Mutations in a minibinder against a HEPN domain-containing protein

The target is a HEPN domain-containing protein from Comamonadaceae.

Target sequence: MICCCPTLRCSGRLRRPLSFDVRRRMHSSIYQSWGEKAAGNAKSLATESRLLFEAKHLPRAYYLAHMSTEESAKSILLRTMSISGTPESEIPKVTKLLRDHKKKIEFLVTYAASLSEELQAQIGELQESLIDHINDLKNDTMYVSCKAKSAVSPEEKVAALDIEQYVQLAEALSQHAVRLLTLPSS

Starting binder sequence: MSEEEKEEAAEAQRKKDLAILRKEFKFLRSGEPKTPEERYEAMVKIPNTLMRLMLGFLRRMMSEQ

Here is the predicted structure of the unmutated complex.
Amino acid sequence: MICCCPTLRCSGRLRRPLSFDVRRRMHSSIYQSWGEKAAGNAKSLATESRLLFEAKHLPRAYYLAHMSTEESAKSILLRTMSISGTPESEIPKVTKLLRDHKKKIEFLVTYAASLSEELQAQIGELQESLIDHINDLKNDTMYVSCKAKSAVSPEEKVAALDIEQYVQLAEALSQHAVRLLTLPSS
Amino acid sequence: MSEEEKEEAAEAQRKKDLAILRKEFKFLRSGEPKTPEERYEAMVKIPNTLMRLMLGFLRRMMSEQ
């Protein structure tokens, strides 16, 4: 109704074509709507990570915080696709990209590296190893494993992490993702 | 804490974190042999520090909006 109702009967040949084009550019694309839902889900995951953190379920708090940051990355990527006018024919390719945990982690590392030219230079060739490590660490928060003839619990694996910092990051990044989706394209 | 004190603390933390990353990346890039434990410690410290930098940036950016 709101999108499709041409209620005006005036002689607005210039007005109608220009108004119609502006309204189409301002209407959300599938990528905008998809990004909005992803940002909402990122906020939910961050909230859940905070609840688990307060309840002292530290490995799973880290896992949900990490997954919240991946969902925020997904949202930001989808906003970029909306702004660039990515065709709907690309939906299968975009879906495949966004299912790849390492691609979303790559985005996060690249985004962090963009904060400083020095940092971009320092990461260099180590980026792939860093992405692999981050991906492996999130998986280590779920299962007991054997390392060097010793059983190692998820709690032991995350002991060196500042878990509340990751929860705080998930909260802040999901808020950022929501704000980006409400900003004008210009 | 005043807004100026918060900004000074945030800038101090950013500089500290960049120094940590500089040290750890220099260590990993060196040609010197490294034990698996030493390499693992750097690979844990780098993500921790990167995330702290990103958090500081996001907080600063959102406070400026």

All structures and binding outcomes described here come from computation, and none has been measured.

The first variant is V44F, in the binder's second helix, where V44 only grazes target H133, A160 and L161. It scores below the starting design. The phenylalanine packs against A160 and L161, while binder M43 loses its backbone hydrogen bond to H133. The ring may be too bulky for this spot, and the starting sequence remains the working design.

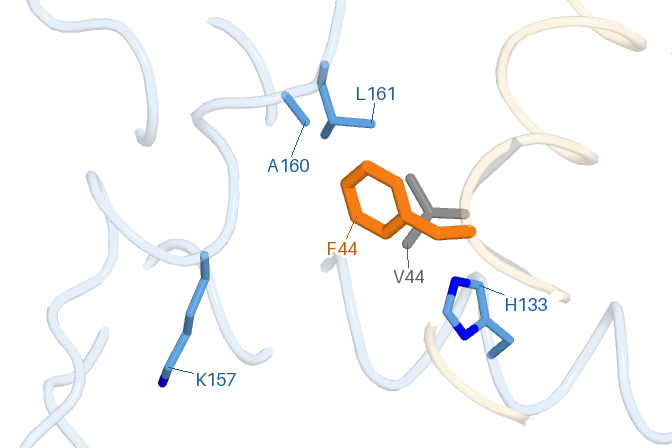
V44F beside target H133, K157, A160 and L161, with the old side chain gray, the new one orange and target residues blue. Only one of the repeated predictions is pictured each time, with dashes for its possible hydrogen bonds; the text goes by what most predictions agree on, which may be fewer bonds.

L58I alters a second-helix leucine that rests on target A172, L173 and H176. The variant is expected to be a weaker binder. Isoleucine reaches the same residues, but binder R59 loses its hydrogen bond to target Q168 and binder M62 leaves A172. Branching close to the backbone may disturb how this end of the helix sits.

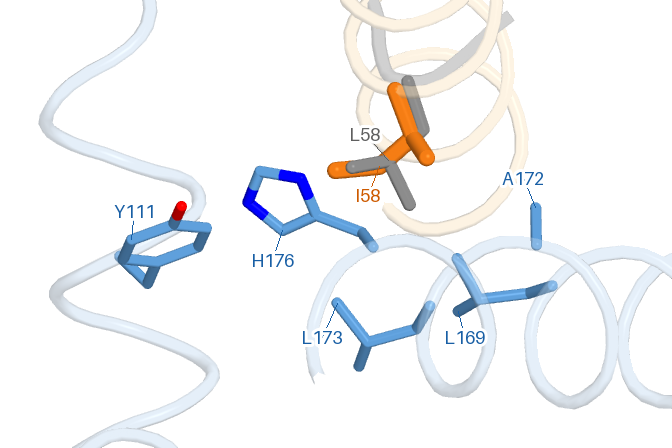
L58I with target Y111, L169, A172, L173 and H176.

Y40H replaces a second-helix tyrosine that packs on target H133. The mutation is predicted to be tolerated, with no real gain, and is not kept. Histidine hardly reaches H133, which suggests that the tyrosine's packing contributes little.

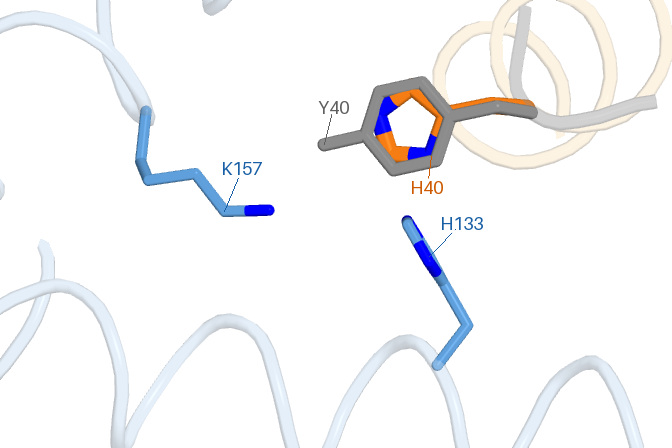
Y40H with target H133 and K157.

M54R puts a charge in place of a methionine lying against target A112 and L169. The predicted effect is strongly negative. Arginine hydrogen-bonds to target S114 and the backbone of Y111, but the binder shifts, and its R22 loses a salt bridge to target E118. The new bonds probably cannot repay the cost of placing a charge in a hydrophobic patch.

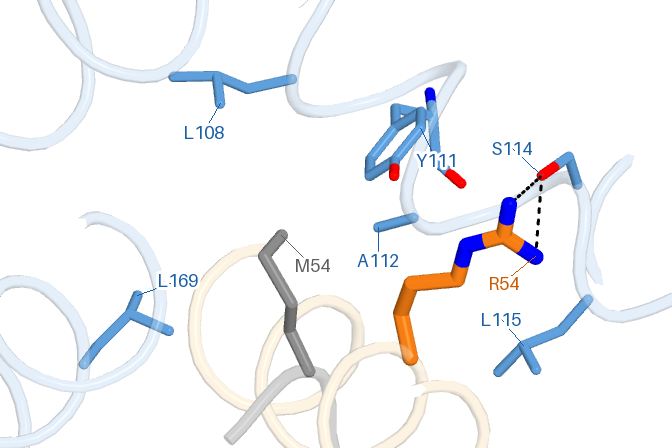
M54R with target L108, Y111, A112, S114, L115 and L169.

R22M+R59T removes two arginines: R22, in the first helix, pairs with target E118, and R59, in the second, hydrogen-bonds to target Q168. This variant scores below the working design. M22 packs on target E118, L119 and Q122, and T59 makes no lasting contact. The lost polar interactions are a plausible cause, though the two mutations cannot be separated.

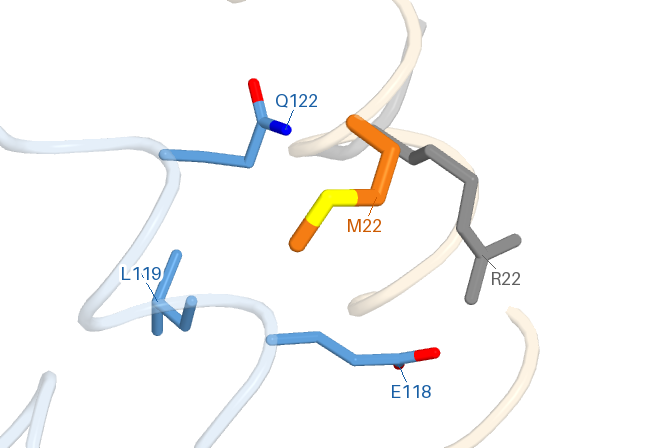
R22M with target E118, L119 and Q122.

In L55A+F57R, the original leucine packs on target Q168 and L169, and the phenylalanine on target L115. The pair is predicted to destabilize the complex severely. No reliable binding arrangement emerges, so new contacts cannot be described. Shrinking one hydrophobic side chain and charging another probably weakens the second helix's grip, and either could be responsible.

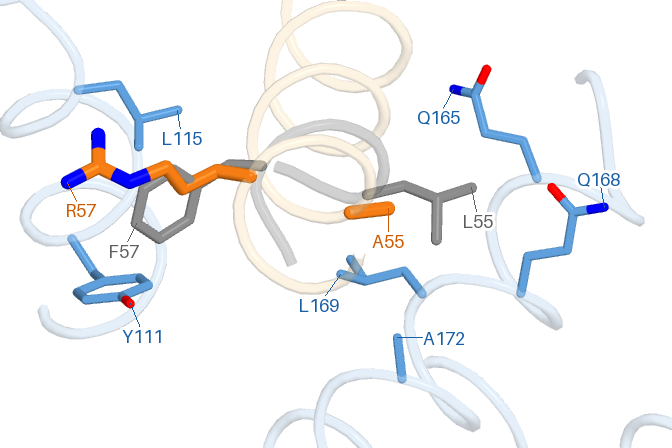
L55A+F57R with target Y111, L115, Q165, Q168, L169 and A172.

M43P+L50H changes two more second-helix positions. M43 lies against target S129, L130 and H133, and L50 against target L119. The variant is expected to be a much weaker binder, and its placement on the target is uncertain. Proline may distort the helix, and histidine brings polarity to a hydrophobic contact, but their individual effects are unknown.

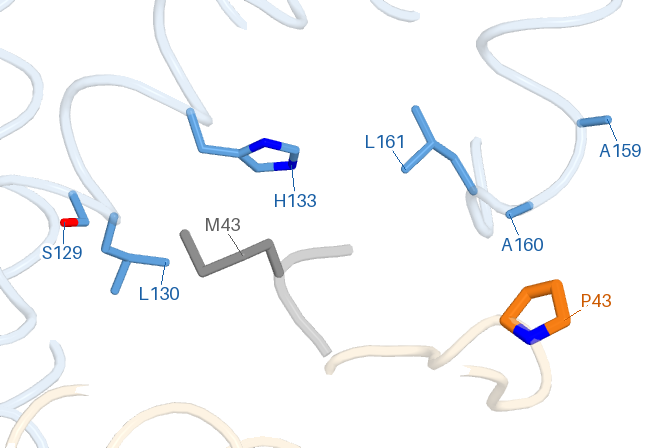
M43P, overlaid on the earlier design's pose, with target S129, L130, H133, A159, A160 and L161.

L50R changes only the leucine that touches target L119. It is predicted to be highly damaging, and the model finds no dependable way to seat the binder. Position 50 appears to need a nonpolar side chain, which would also fit the result with histidine.

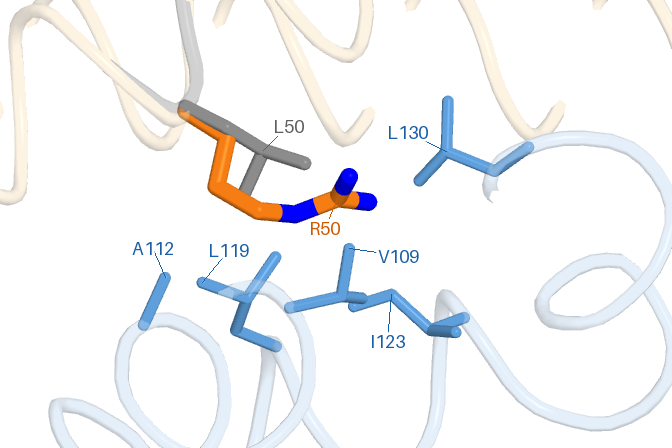
L50R, overlaid on the earlier design's pose, with target V109, A112, L119, I123 and L130.

V44T returns to the valine that skims target H133, A160 and L161. The predicted effect is positive, and this variant becomes the working design. Threonine is about the size of valine, but its hydroxyl hydrogen-bonds to H133, which likely explains the gain. Binder M43 loses its backbone bond to H133 here too, so that loss alone is unlikely to account for the V44F result.

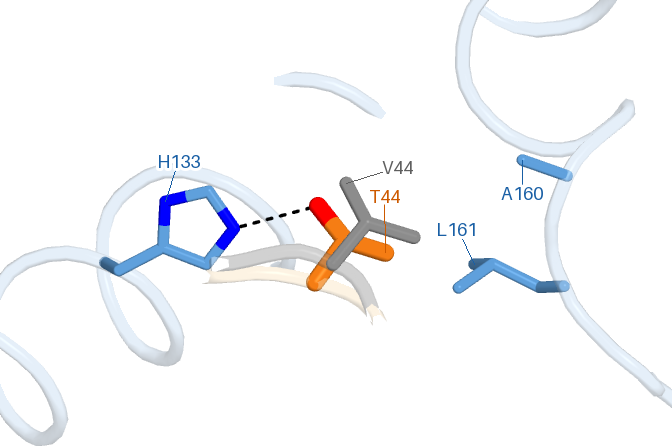
V44T with target H133, A160 and L161.

L28P replaces a first-helix leucine that rests on target L126. It scores far below the working design, with no trustworthy model of the complex. Proline lacks the backbone amide hydrogen that a helix relies on, so it may disrupt the fold as well as the leucine contact.

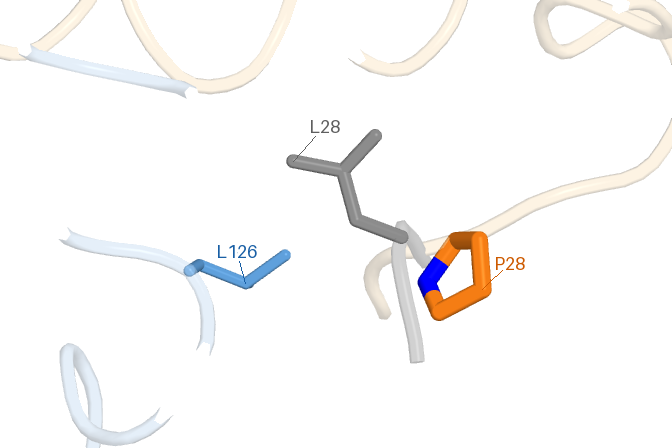
L28P, overlaid on the earlier design's pose, with target L126.

R29I changes the next residue, an arginine that packs on target Q122 and hydrogen-bonds to its backbone. The predicted effect is neutral, and the arginine stays. Isoleucine packs on target L126 instead, perhaps trading a polar contact for a hydrophobic one of similar worth.

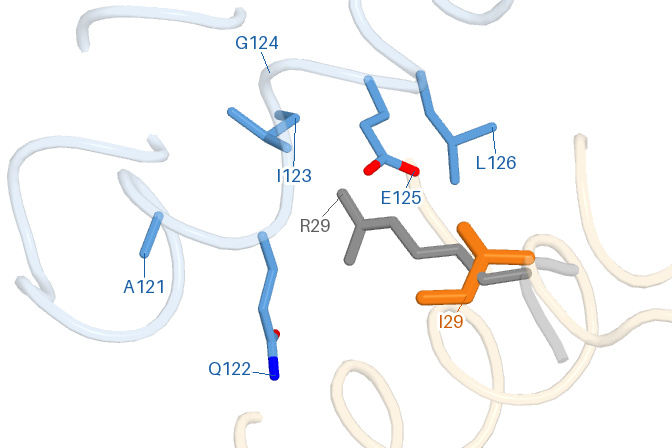
R29I with target A121, Q122, I123, G124, E125 and L126.

R59Y replaces an arginine that, in the current working design, only brushes target Q168. The variant scores about level and is set aside. Tyrosine makes only glancing contact with target Q168 and A172, consistent with a position at the edge of the interface.

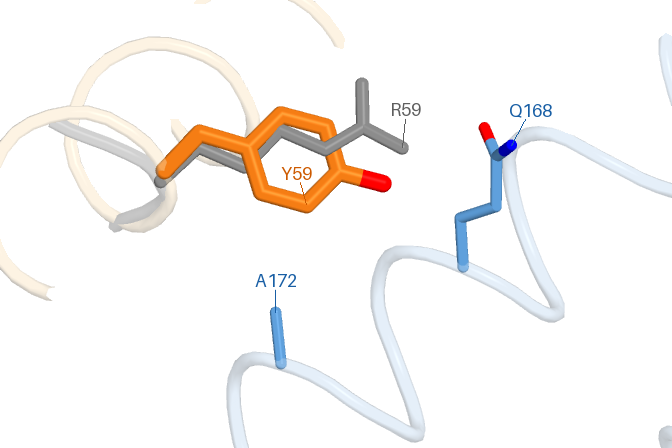
R59Y with target Q168 and A172.

Y40E+N48Q alters two second-helix residues. Y40 now packs on target H133 and hydrogen-bonds to target K157, while N48 hydrogen-bonds to target Y166 and has a backbone-mediated bond with Q165. The combination is predicted to be advantageous and joins V44T in the working design. E40 forms a salt bridge with K157. Q48 keeps the Q165 bond, packs on Y166 and reaches the backbone of target D162, and binder M43 regains its bond to H133. Charge pairing and the longer amide may both help, but neither is tested alone.

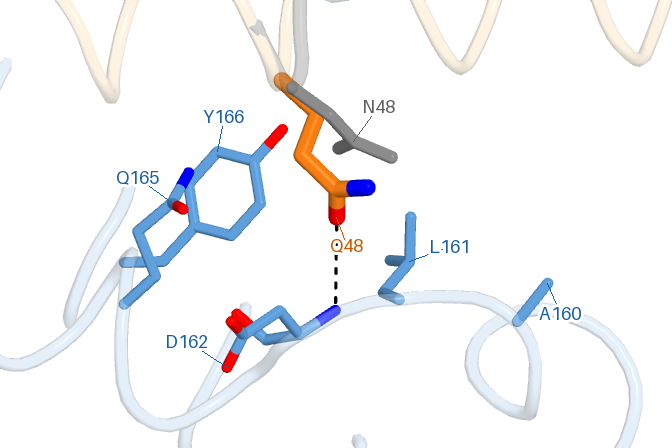
N48Q with target A160, L161, D162, Q165 and Y166.

R29S+R52S shortens an arginine in each helix. R29 contacts target Q122 and now also pairs with target E125, while R52 packs on and hydrogen-bonds to target Q165. The mutations are predicted to destabilize the complex and are dropped. The serines scarcely touch target L126 and Q165, respectively, and binder Q48 loses its bond to Q165. Serine is probably too short to replace the lost contacts, although the cost cannot be assigned to one position.

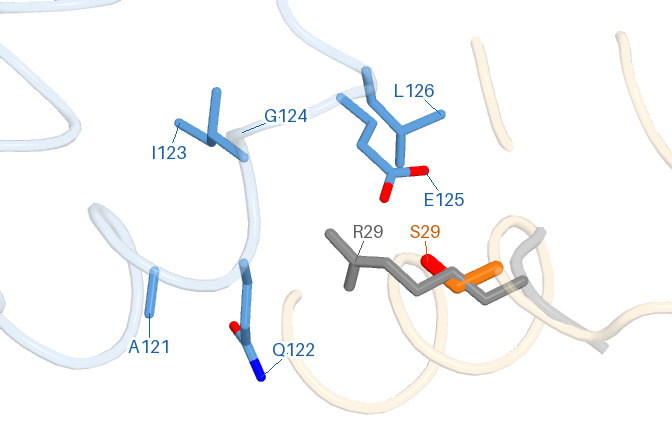
R29S with target A121, Q122, I123, G124, E125 and L126.

R39I+R59L replaces second-helix arginines that lightly touch target S129 and Q168, respectively. The pair is predicted to be tolerated without benefit, so the working design stands. I39 has no persistent target contact and L59 just grazes target A172, suggesting that both positions are peripheral.

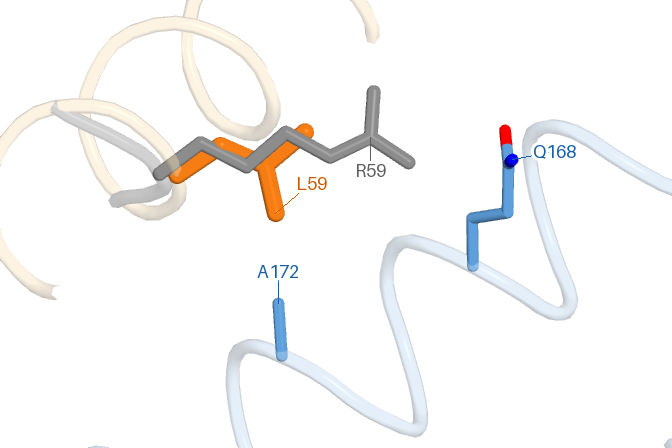
R59L with target Q168 and A172.

The best design overall is Y40E+V44T+N48Q. It is expected to be a much stronger binder than the starting design, and its interface is modelled with confidence.

Final binder sequence: MSEEEKEEAAEAQRKKDLAILRKEFKFLRSGEPKTPEEREEAMTKIPQTLMRLMLGFLRRMMSEQ

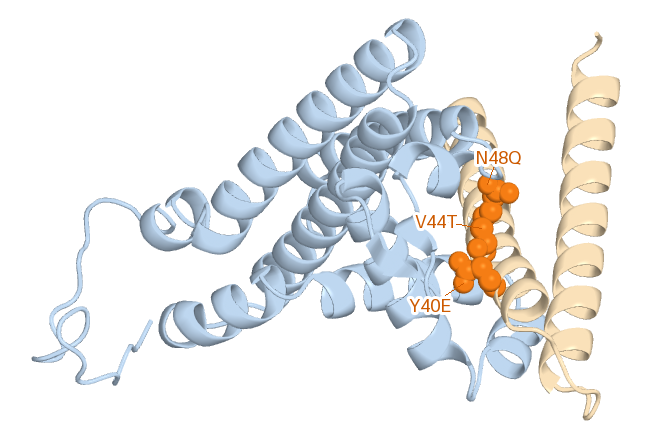
The final complex, with the target pale blue, the binder pale orange and side chains that differ from the start as orange spheres.

The predictions favor a hydrophobic core bordered by well-matched polar groups. Binder L50, M54, L55, F57 and L58 cover target A112, L115, L119, L169, A172 and L173, while binder F25, L28 and M43 cover target L126 and L130. These positions appear best left nonpolar, with leucine preferred to isoleucine at 58. Around the core, the favored design has a small hydroxyl-bearing residue at 44 for target H133, and an acid at 40 for target K157 together with glutamine at 48 for target D162, Q165 and Y166. It retains arginines at 22 and 52 facing target E118 and Q165, though these were changed only in pairs with other residues. Binder positions 29, 39 and 59 allow some substitution. The predictions argue against arginine at 50 or 54, a bulky ring at 44, proline within the helices, and trimming the arginines at 29 and 52 together.